# Side-chain swaps in a minibinder against the arsenical resistance operon repressor

Target, the arsenical resistance operon repressor from Pseudomonadota: MYSEGTMLDTLTFLKCLAEPTRLNAMLLLQQEGELCVCELTEALGESQPKVSRHLAQLRQCGLLLDSREGQWVYYRLHPELPAWAQGLLREAGLGGNAALAAAKAALGAMANRPGKRCC

Starting minibinder, 94 residues: SLEDFAGMSPEEAERALGMRAYEVEHIANAAIAAVKEGREDYDVDEAETILEVRIEVLKAFLAATPKSDKKKRKILQENIDFFEGKLEKLRAAR

Here is the predicted structure of the unmutated complex.
Amino acid sequence: MYSEGTMLDTLTFLKCLAEPTRLNAMLLLQQEGELCVCELTEALGESQPKVSRHLAQLRQCGLLLDSREGQWVYYRLHPELPAWAQGLLREAGLGGNAALAAAKAALGAMANRPGKRCC
Amino acid sequence: SLEDFAGMSPEEAERALGMRAYEVEHIANAAIAAVKEGREDYDVDEAETILEVRIEVLKAFLAATPKSDKKKRKILQENIDFFEGKLEKLRAAR
Repeated sequence: MYSEGTMLDTLTFLKCLAEPTRLNAMLLLQQEGELCVCELTEALGESQPKVSRHLAQLRQCGLLLDSREGQWVYYRLHPELPAWAQGLLREAGLGGNAALAAAKAALGAMANRPGKRCC
Repeated sequence: SLEDFAGMSPEEAERALGMRAYEVEHIANAAIAAVKEGREDYDVDEAETILEVRIEVLKAFLAATPKSDKKKRKILQENIDFFEGKLEKLRAAR
């Protein structure tokens, strides 16, 4: 959460993204909007506990929000993410990334995934 | 794994884990279900580690909380009991 006494700086942003799973999670969320933990787990190809740890670290950095619906957890980019950070993320997504391409393909192959609903 | 948290104080481990109670609860429930269903594709070892770290952090906070602060101590103890119950169920199912 961004507050008057807390601001995201470039180095903190880049440090938080300097891990393949965290980077690809953010890129997927930017492109998809909101994803549940099961969708992110399937797309990123790691176990749910490890994916959940990475998502928690991104939240601590102020880069995403989480919510609960029943027993399911959902994630999205922080709505107050600065325009410069969103721009850097978009450019990073353009750079060609085999892991991201595989993640998008896996997400697209998930059955019964209308409108980014949780499995 | 526990080695990801080695050498950390309780406060450092809590920040490194950074998970909400419902995120840990979700992982615990999913791990228990995976073991009972005989699934081998769920990383139960990592789930167990997350539970262990959560419990140890809560116990450290309880130990550091003044006995006069009964409300905070009760909340901490209730959370410890809750997650220890999940860990016990997970270990019993394995």

The site combined a helical stretch of the target, carrying Q48, P49, S52, R53 and R59, with a strand region carrying D66, R68, V73 and Y75. The binder met it with the loop leading into helix 2, helix 2 itself, the following loop and helix 3.

All structures and all effects on binding were inferred from computational predictions, and none was measured. Each step applied one or two swaps to the incumbent, the best binder up to that point.

## 1. D43S+E46M

With D43S+E46M built into the binder, the target was predicted to find it a far looser partner. Binder loop residue D43 had only grazed target S47, P49 and K50, while E46, in helix 3, had rested against target P49 and formed a salt bridge with R53. The variant could not be placed reliably on the target. Both swaps removed a negative charge near basic target residues, a plausible cost, but their effects could not be separated. The starting design remained the incumbent.

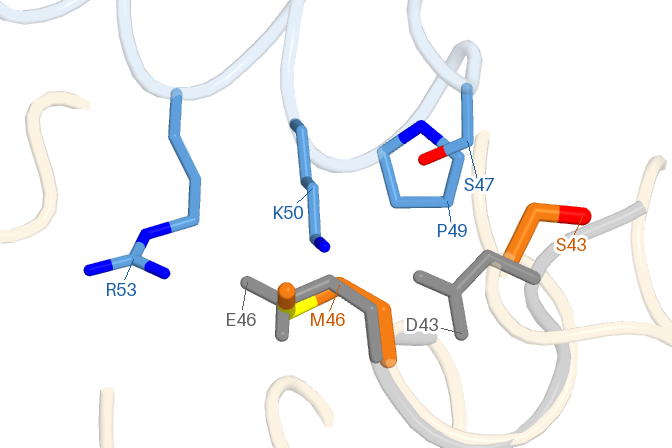
D43S+E46M laid onto the incumbent's pose near target S47, P49, K50 and R53, with old side chains in gray, new ones in orange and target residues in blue. Here and below, any dashes link polar atoms that lie close in one sampled model; the description keeps to bonds found in a majority of the models.

## 2. G18K

In models of the complex, the G18K variant bound far less favorably than the incumbent. The backbone of binder loop residue G18 had hydrogen-bonded to target R59, and with lysine there no dependable binding mode emerged. Glycine permits backbone angles that other residues resist, so the swap may have distorted the loop, besides bringing a positive charge near an arginine. G18 was retained.

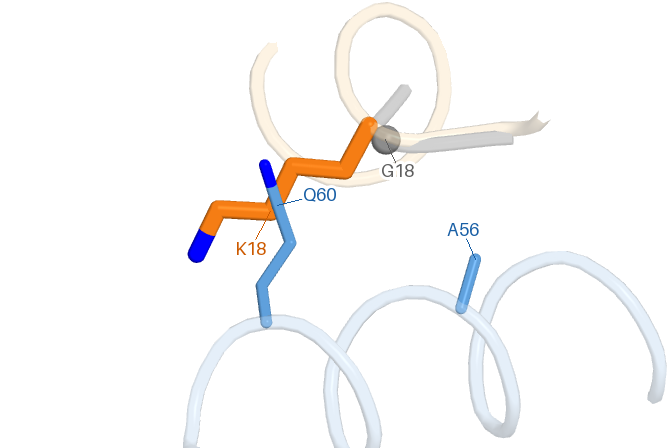
G18K laid onto the incumbent's pose, with target A56 and Q60.

## 3. E46L

Following E46L, the binder was expected to hold the target far less tightly. Leucine could in principle have covered target P49 as glutamate had, but it could not pair with R53, and the prediction settled on no clear arrangement. This single swap suggested that position 46 needed more than nonpolar bulk. It was discarded.

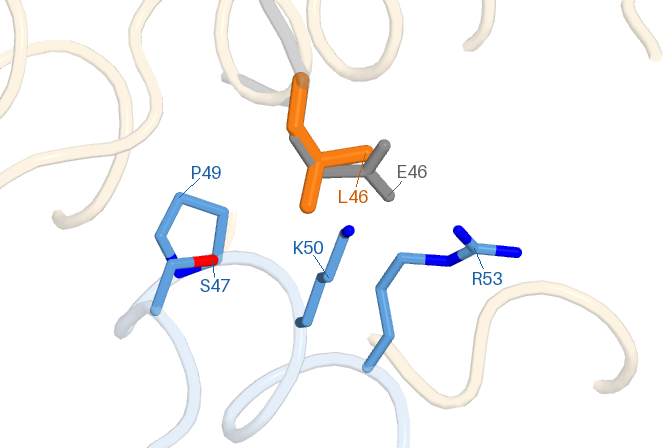
E46L laid onto the incumbent's pose, with target S47, P49, K50 and R53.

## 4. L17Q+M19F

Once L17Q+M19F was introduced, the target was predicted to find the binder a far tighter partner. Position 17, in binder helix 1, made no lasting target contact as either leucine or glutamine. In the adjoining loop, M19 had lain against target S52 alone, whereas F19 spread across S52, R53 and A56. Binder D43 also gained a backbone hydrogen bond to target S47, while I27 and I50 lost contact with target P49.

A broad, rigid ring suits a helix face where small residues such as serine and alanine leave room. F19 was therefore the likelier source of the gain, although neither swap was tested alone. The double variant became the incumbent.

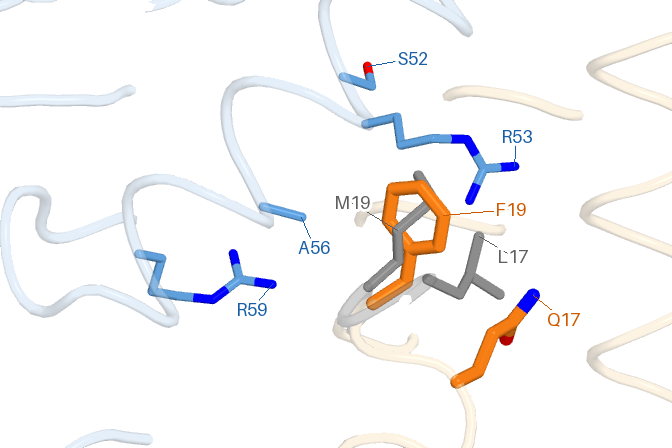
L17Q+M19F, with target S52, R53, A56 and R59.

## 5. E3A

In the modelled complex, the E3A variant bound far less favorably than the incumbent. E3, in the binder's N-terminal loop, had formed a salt bridge with target R68 in the incumbent. Alanine still touched that arginine but offered no charge, and binder D43 lost its backbone hydrogen bond to target S47. Either loss could have contributed, and E3 was kept.

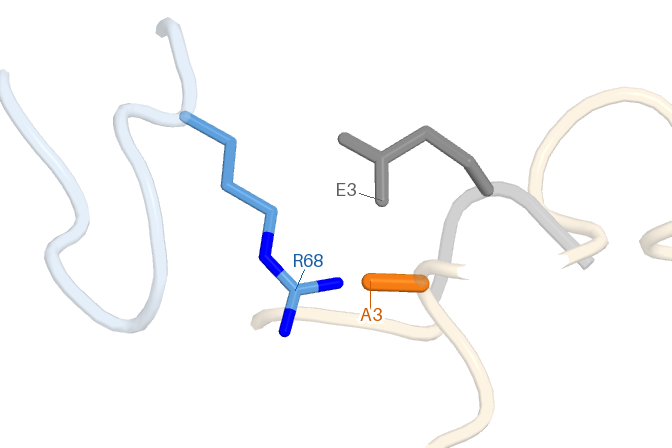
E3A, with target R68.

## 6. R20K+D43N

After R20K+D43N, the binder was predicted to grip the target far less tightly. Binder loop residue R20 had formed a salt bridge with target D66 and lain against R59 despite their like charges, and D43 had supplied the backbone hydrogen bond to target S47. The variant had no trustworthy placement. Lysine keeps the charge but lacks arginine's flat, multiply hydrogen-bonding head, and asparagine keeps aspartate's shape without its charge. Either could have been responsible, and neither was carried forward.

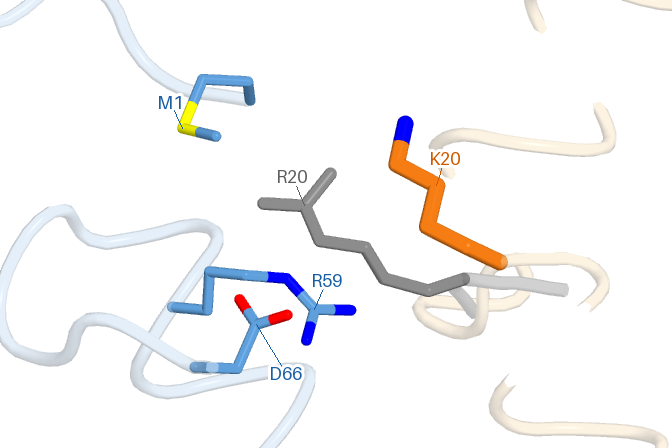
R20K laid onto the incumbent's pose, with target M1, R59 and D66.

## 7. E46L

With E46L engineered into the incumbent from step 4, the target was again expected to find a far looser partner. As in step 3, the swap removed the glutamate that lay on target P49 and paired with R53, and the models gave no convincing complex. The broader contact of binder F19 apparently could not compensate, so E46 stayed.

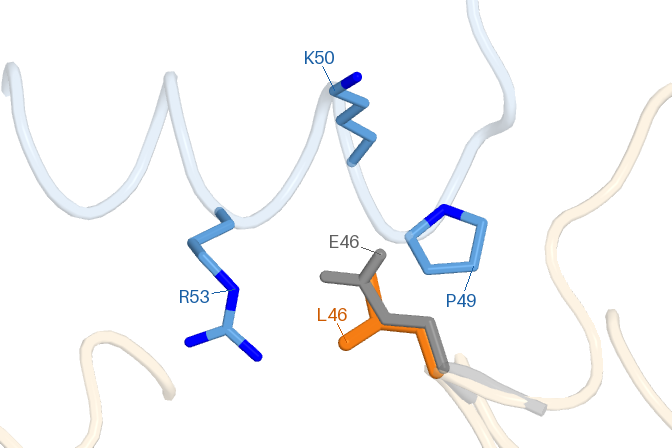
E46L laid onto the incumbent's pose, with target P49, K50 and R53.

## 8. Y42F

In the computed complex, the Y42F variant bound less favorably than the incumbent. Binder loop residue Y42 had covered target Q48 and P49 and hydrogen-bonded to Q48. Phenylalanine preserved the ring contacts but, lacking the hydroxyl, lost the bond. In this background the hydroxyl appeared to be a useful partner for the glutamine, and the incumbent was unchanged.

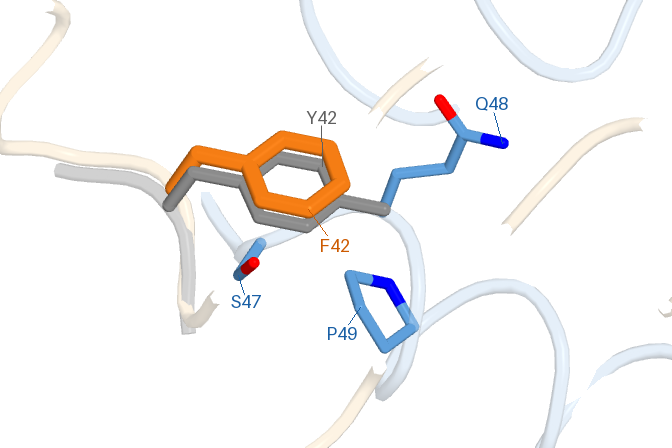
Y42F, with target S47, Q48 and P49.

## 9. F19Y+E46S

Following F19Y+E46S, the binder was predicted to bind far less tightly. The swaps added a hydroxyl to the ring that covered target S52, R53 and A56, and removed the glutamate that met target P49 and R53. The variant's position on the target was left uncertain. Since replacing E46 alone had already been very costly, the result said little about tyrosine at position 19. Both swaps were dropped.

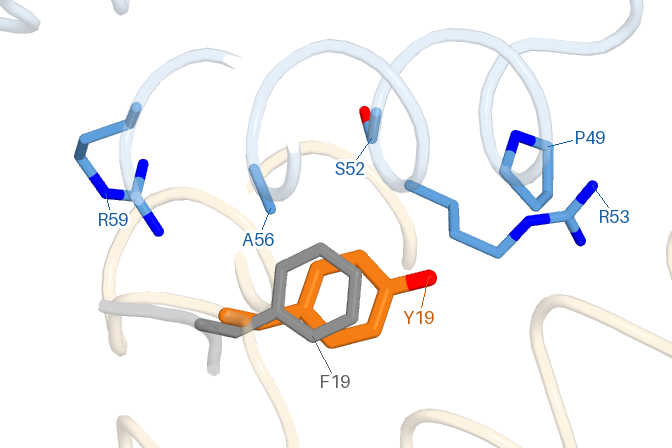
F19Y, with target P49, S52, R53, A56 and R59.

## 10. A30G

With A30G in place, the target was predicted to find the binder an essentially unchanged partner. A30, in binder helix 2, had only brushed target Q48, and glycine made no persistent contact. Binder H26 left target V37 and V73, touched C119 and hydrogen-bonded to Q48, while Y42 lost its own bond to Q48. Binder I27 regained target P49. These exchanges may have cancelled out, with Q48 trading one partner for another. The incumbent was kept.

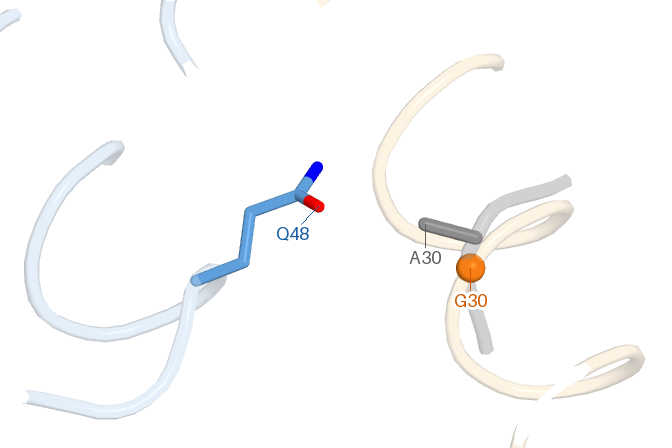
A30G, with target Q48.

## 11. E3K

In models of the complex, the E3K variant bound less favorably than the incumbent. The salt bridge to target R68 disappeared, and lysine found no regular target contact, although binder H26 gained a hydrogen bond to target Q48 and a contact with C119. Together with step 5, this suggested that an acid was preferred at position 3. The contacts did not clearly explain why reversing the charge cost less than removing it. E3 was retained.

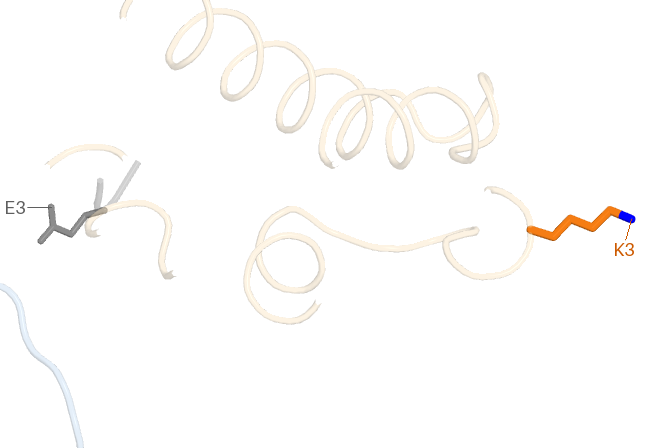
E3K, with the old binder laid onto the new pose and no target residue close enough to be drawn.

## 12. A47F

After A47F, the binder was expected to hold the target less tightly. A47, in binder helix 3, had made only marginal contact with target P49. The new ring settled on Q48 and P49, but binder Y42 lost its contacts with both, including the hydrogen bond to Q48. The two rings apparently competed for one patch, so the added bulk merely displaced an existing interaction. The swap was not adopted.

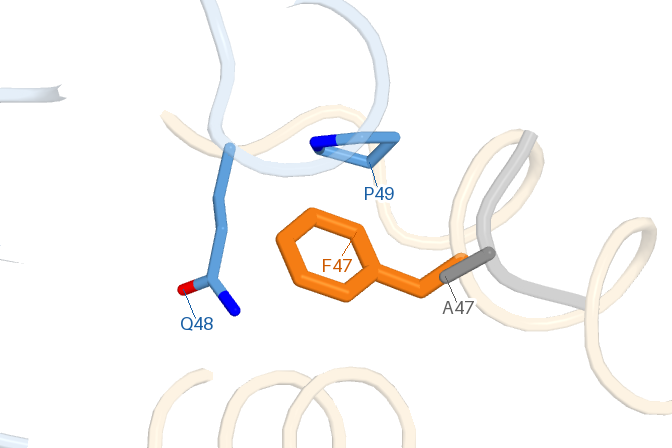
A47F, with target Q48 and P49.

## 13. D43E

With D43E introduced, the target was predicted to find a far looser partner. Glutamate still touched target S47, but the backbone hydrogen bond made by D43 was gone, and a renewed contact between binder I27 and target P49 did not compensate. Because the charge was unchanged, side-chain length seemed to matter, perhaps because the shorter aspartate helped set the loop's shape just before helix 3. D43 stayed.

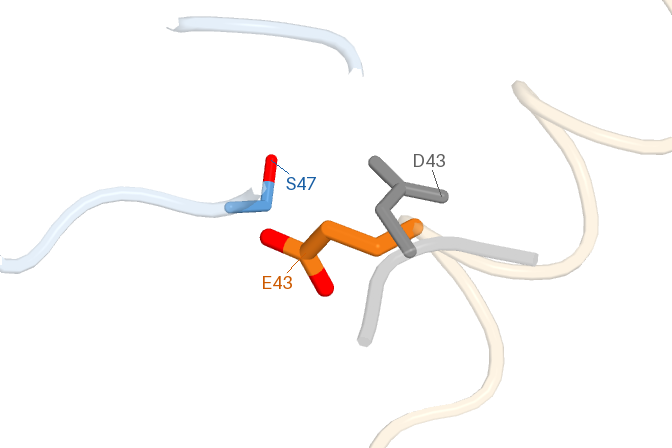
D43E, with target S47.

## 14. H26S

In the modelled complex, the H26S variant bound more favorably than the incumbent. H26, in binder helix 2, had lain against target V37 and V73 and hydrogen-bonded to the backbone of Q71. Serine gave up these contacts and instead hydrogen-bonded to target Q48, which binder I27 now also touched. Histidine had switched partners in steps 10 and 11, hinting at an imperfect fit, and a small polar side chain may have served Q48 with less crowding. H26S joined L17Q+M19F in the incumbent.

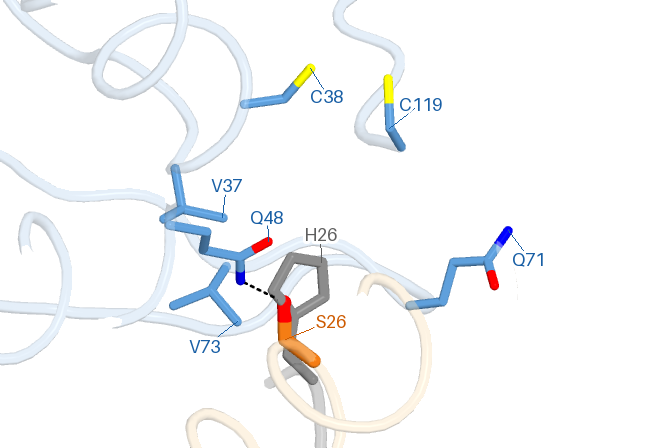
H26S, with target V37, C38, Q48, Q71, V73 and C119.

## 15. Y42F

Following Y42F, the binder was this time predicted to bind the target more tightly. In the new incumbent, Y42 had covered target Q48 and P49 without hydrogen-bonding to Q48. Phenylalanine kept both contacts, while binder I27 lost its contact with Q48.

The contrast with step 8 showed that the swap's effect depended on its background. With binder S26 now partnering Q48, the tyrosine hydroxyl had probably become a polar group with nothing to gain at the interface, making the plain ring a better fit. Y42F was carried forward.

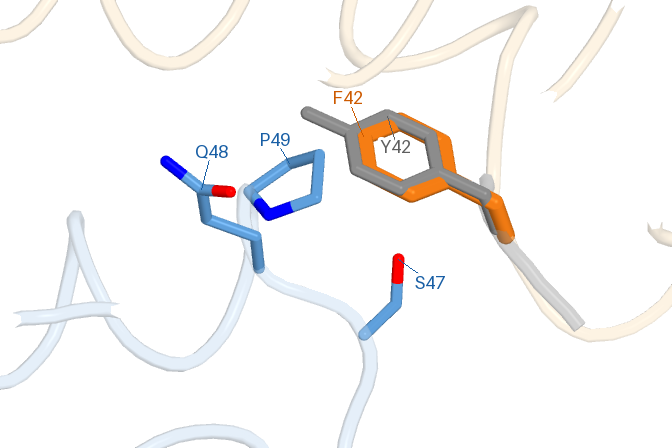
Y42F, with target S47, Q48 and P49.

## 16. L2Y+E23F

With L2Y+E23F built in, the target was expected to find the binder a far looser partner. L2, near the binder's N terminus, had only skimmed target R68, whereas E23, in helix 2, had formed a salt bridge with target R59 and a hydrogen bond to Y75. Neither new ring kept a stable target contact, and the binder adopted a different pose. Loss of the E23 interactions was the likelier cause, though it was not isolated. The incumbent stood.

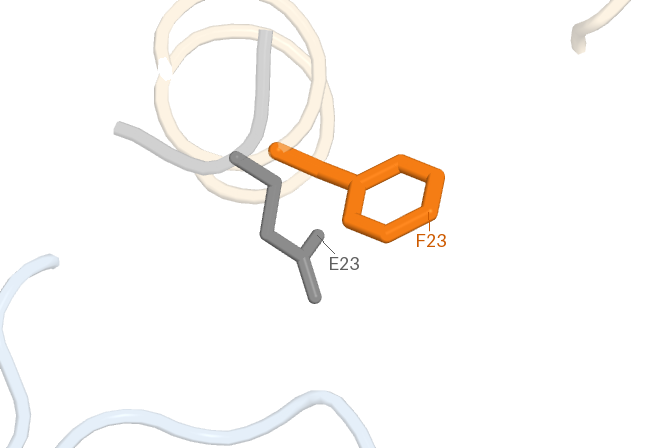
E23F, with the old binder laid onto the new pose and no target residue close enough to be drawn.

## 17. A30L

In the computed complex, the A30L variant bound far less favorably than the incumbent. Where alanine had scarcely reached target Q48, leucine pressed against C38 and Q48, and the hydrogen bond from binder S26 to Q48 was lost. Given that glycine had been tolerated in an earlier background, position 30 appeared to need a small residue that left room around the glutamine. A30 was kept.

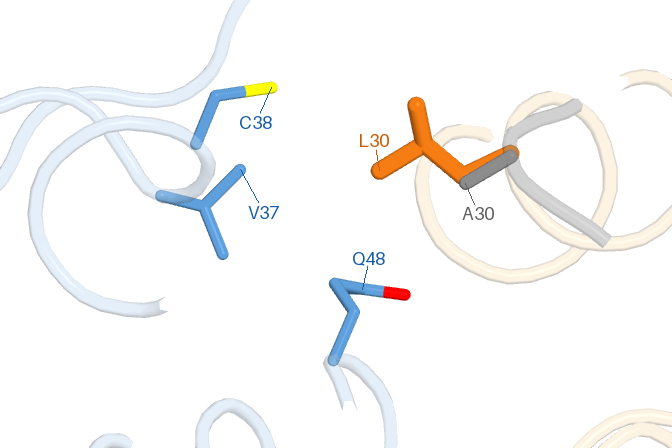
A30L, with target V37, C38 and Q48.

## 18. E23L+F42Y

After E23L+F42Y, the binder was predicted to hold the target far less tightly. Leucine could not reproduce the bonds from E23 to target R59 and Y75, and tyrosine restored a hydroxyl to the ring over target Q48 and P49. No credible complex was obtained. The return to tyrosine had been isolated by step 15 as a more moderate cost, so the large drop probably reflected E23L as well. Neither swap was kept.

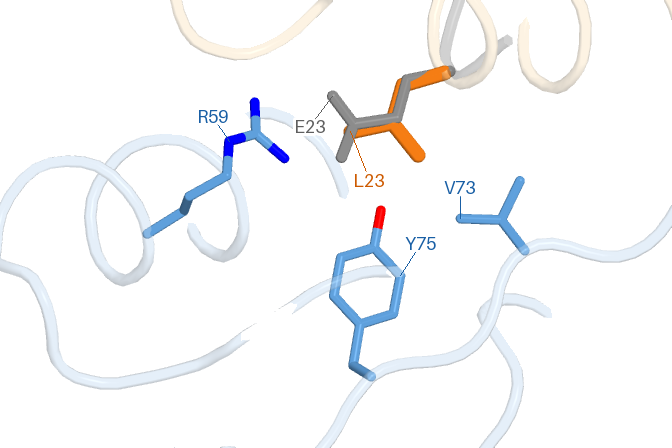
E23L laid onto the incumbent's pose, with target R59, V73 and Y75.

## The best design and what the target favored

The best design came from step 15 and carried L17Q+M19F+H26S+Y42F. It was predicted to bind far more favorably than the starting design, with a confidently modelled interface.

Its sequence: SLEDFAGMSPEEAERAQGFRAYEVESIANAAIAAVKEGREDFDVDEAETILEVRIEVLKAFLAATPKSDKKKRKILQENIDFFEGKLEKLRAAR

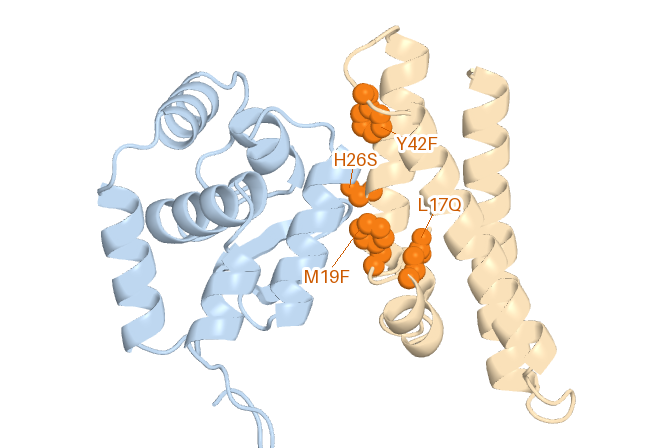
The whole final complex, with the target in pale blue, the binder in pale orange and the side chains that differ from the start as orange spheres.

The predictions favored aromatic cover on the target's helical stretch: binder F19 over S52, R53 and A56, tested only alongside Q17, and F42 over Q48 and P49. Target Q48 appeared to want a hydrogen-bond partner, best supplied by a small polar residue at binder position 26. Phenylalanine beat tyrosine at position 42 only once S26 filled that role. Binder I27 and I50 added nonpolar contact with target P49, and Y22 lay across target D66, S67, R68 and V73, though none of the three was varied.

Around these contacts, the predictions favored retaining the binder's charged residues. E23 paired with target R59 and Y75, R20 with D66, and the untested E25 with R68. The evidence for E23 and R20 came only from double swaps. Single swaps supported glutamate at positions 3 and 46, although their salt bridges to target R68 and R53 were not seen in the final model. G18 and D43 were best left in place, presumably to preserve their backbone hydrogen bonds to target R59 and S47.

The models disfavored removing acids near the target's arginines, altering those two loop residues, and adding bulk at binder positions 30 or 47, where new contacts came at the expense of existing bonds to target Q48.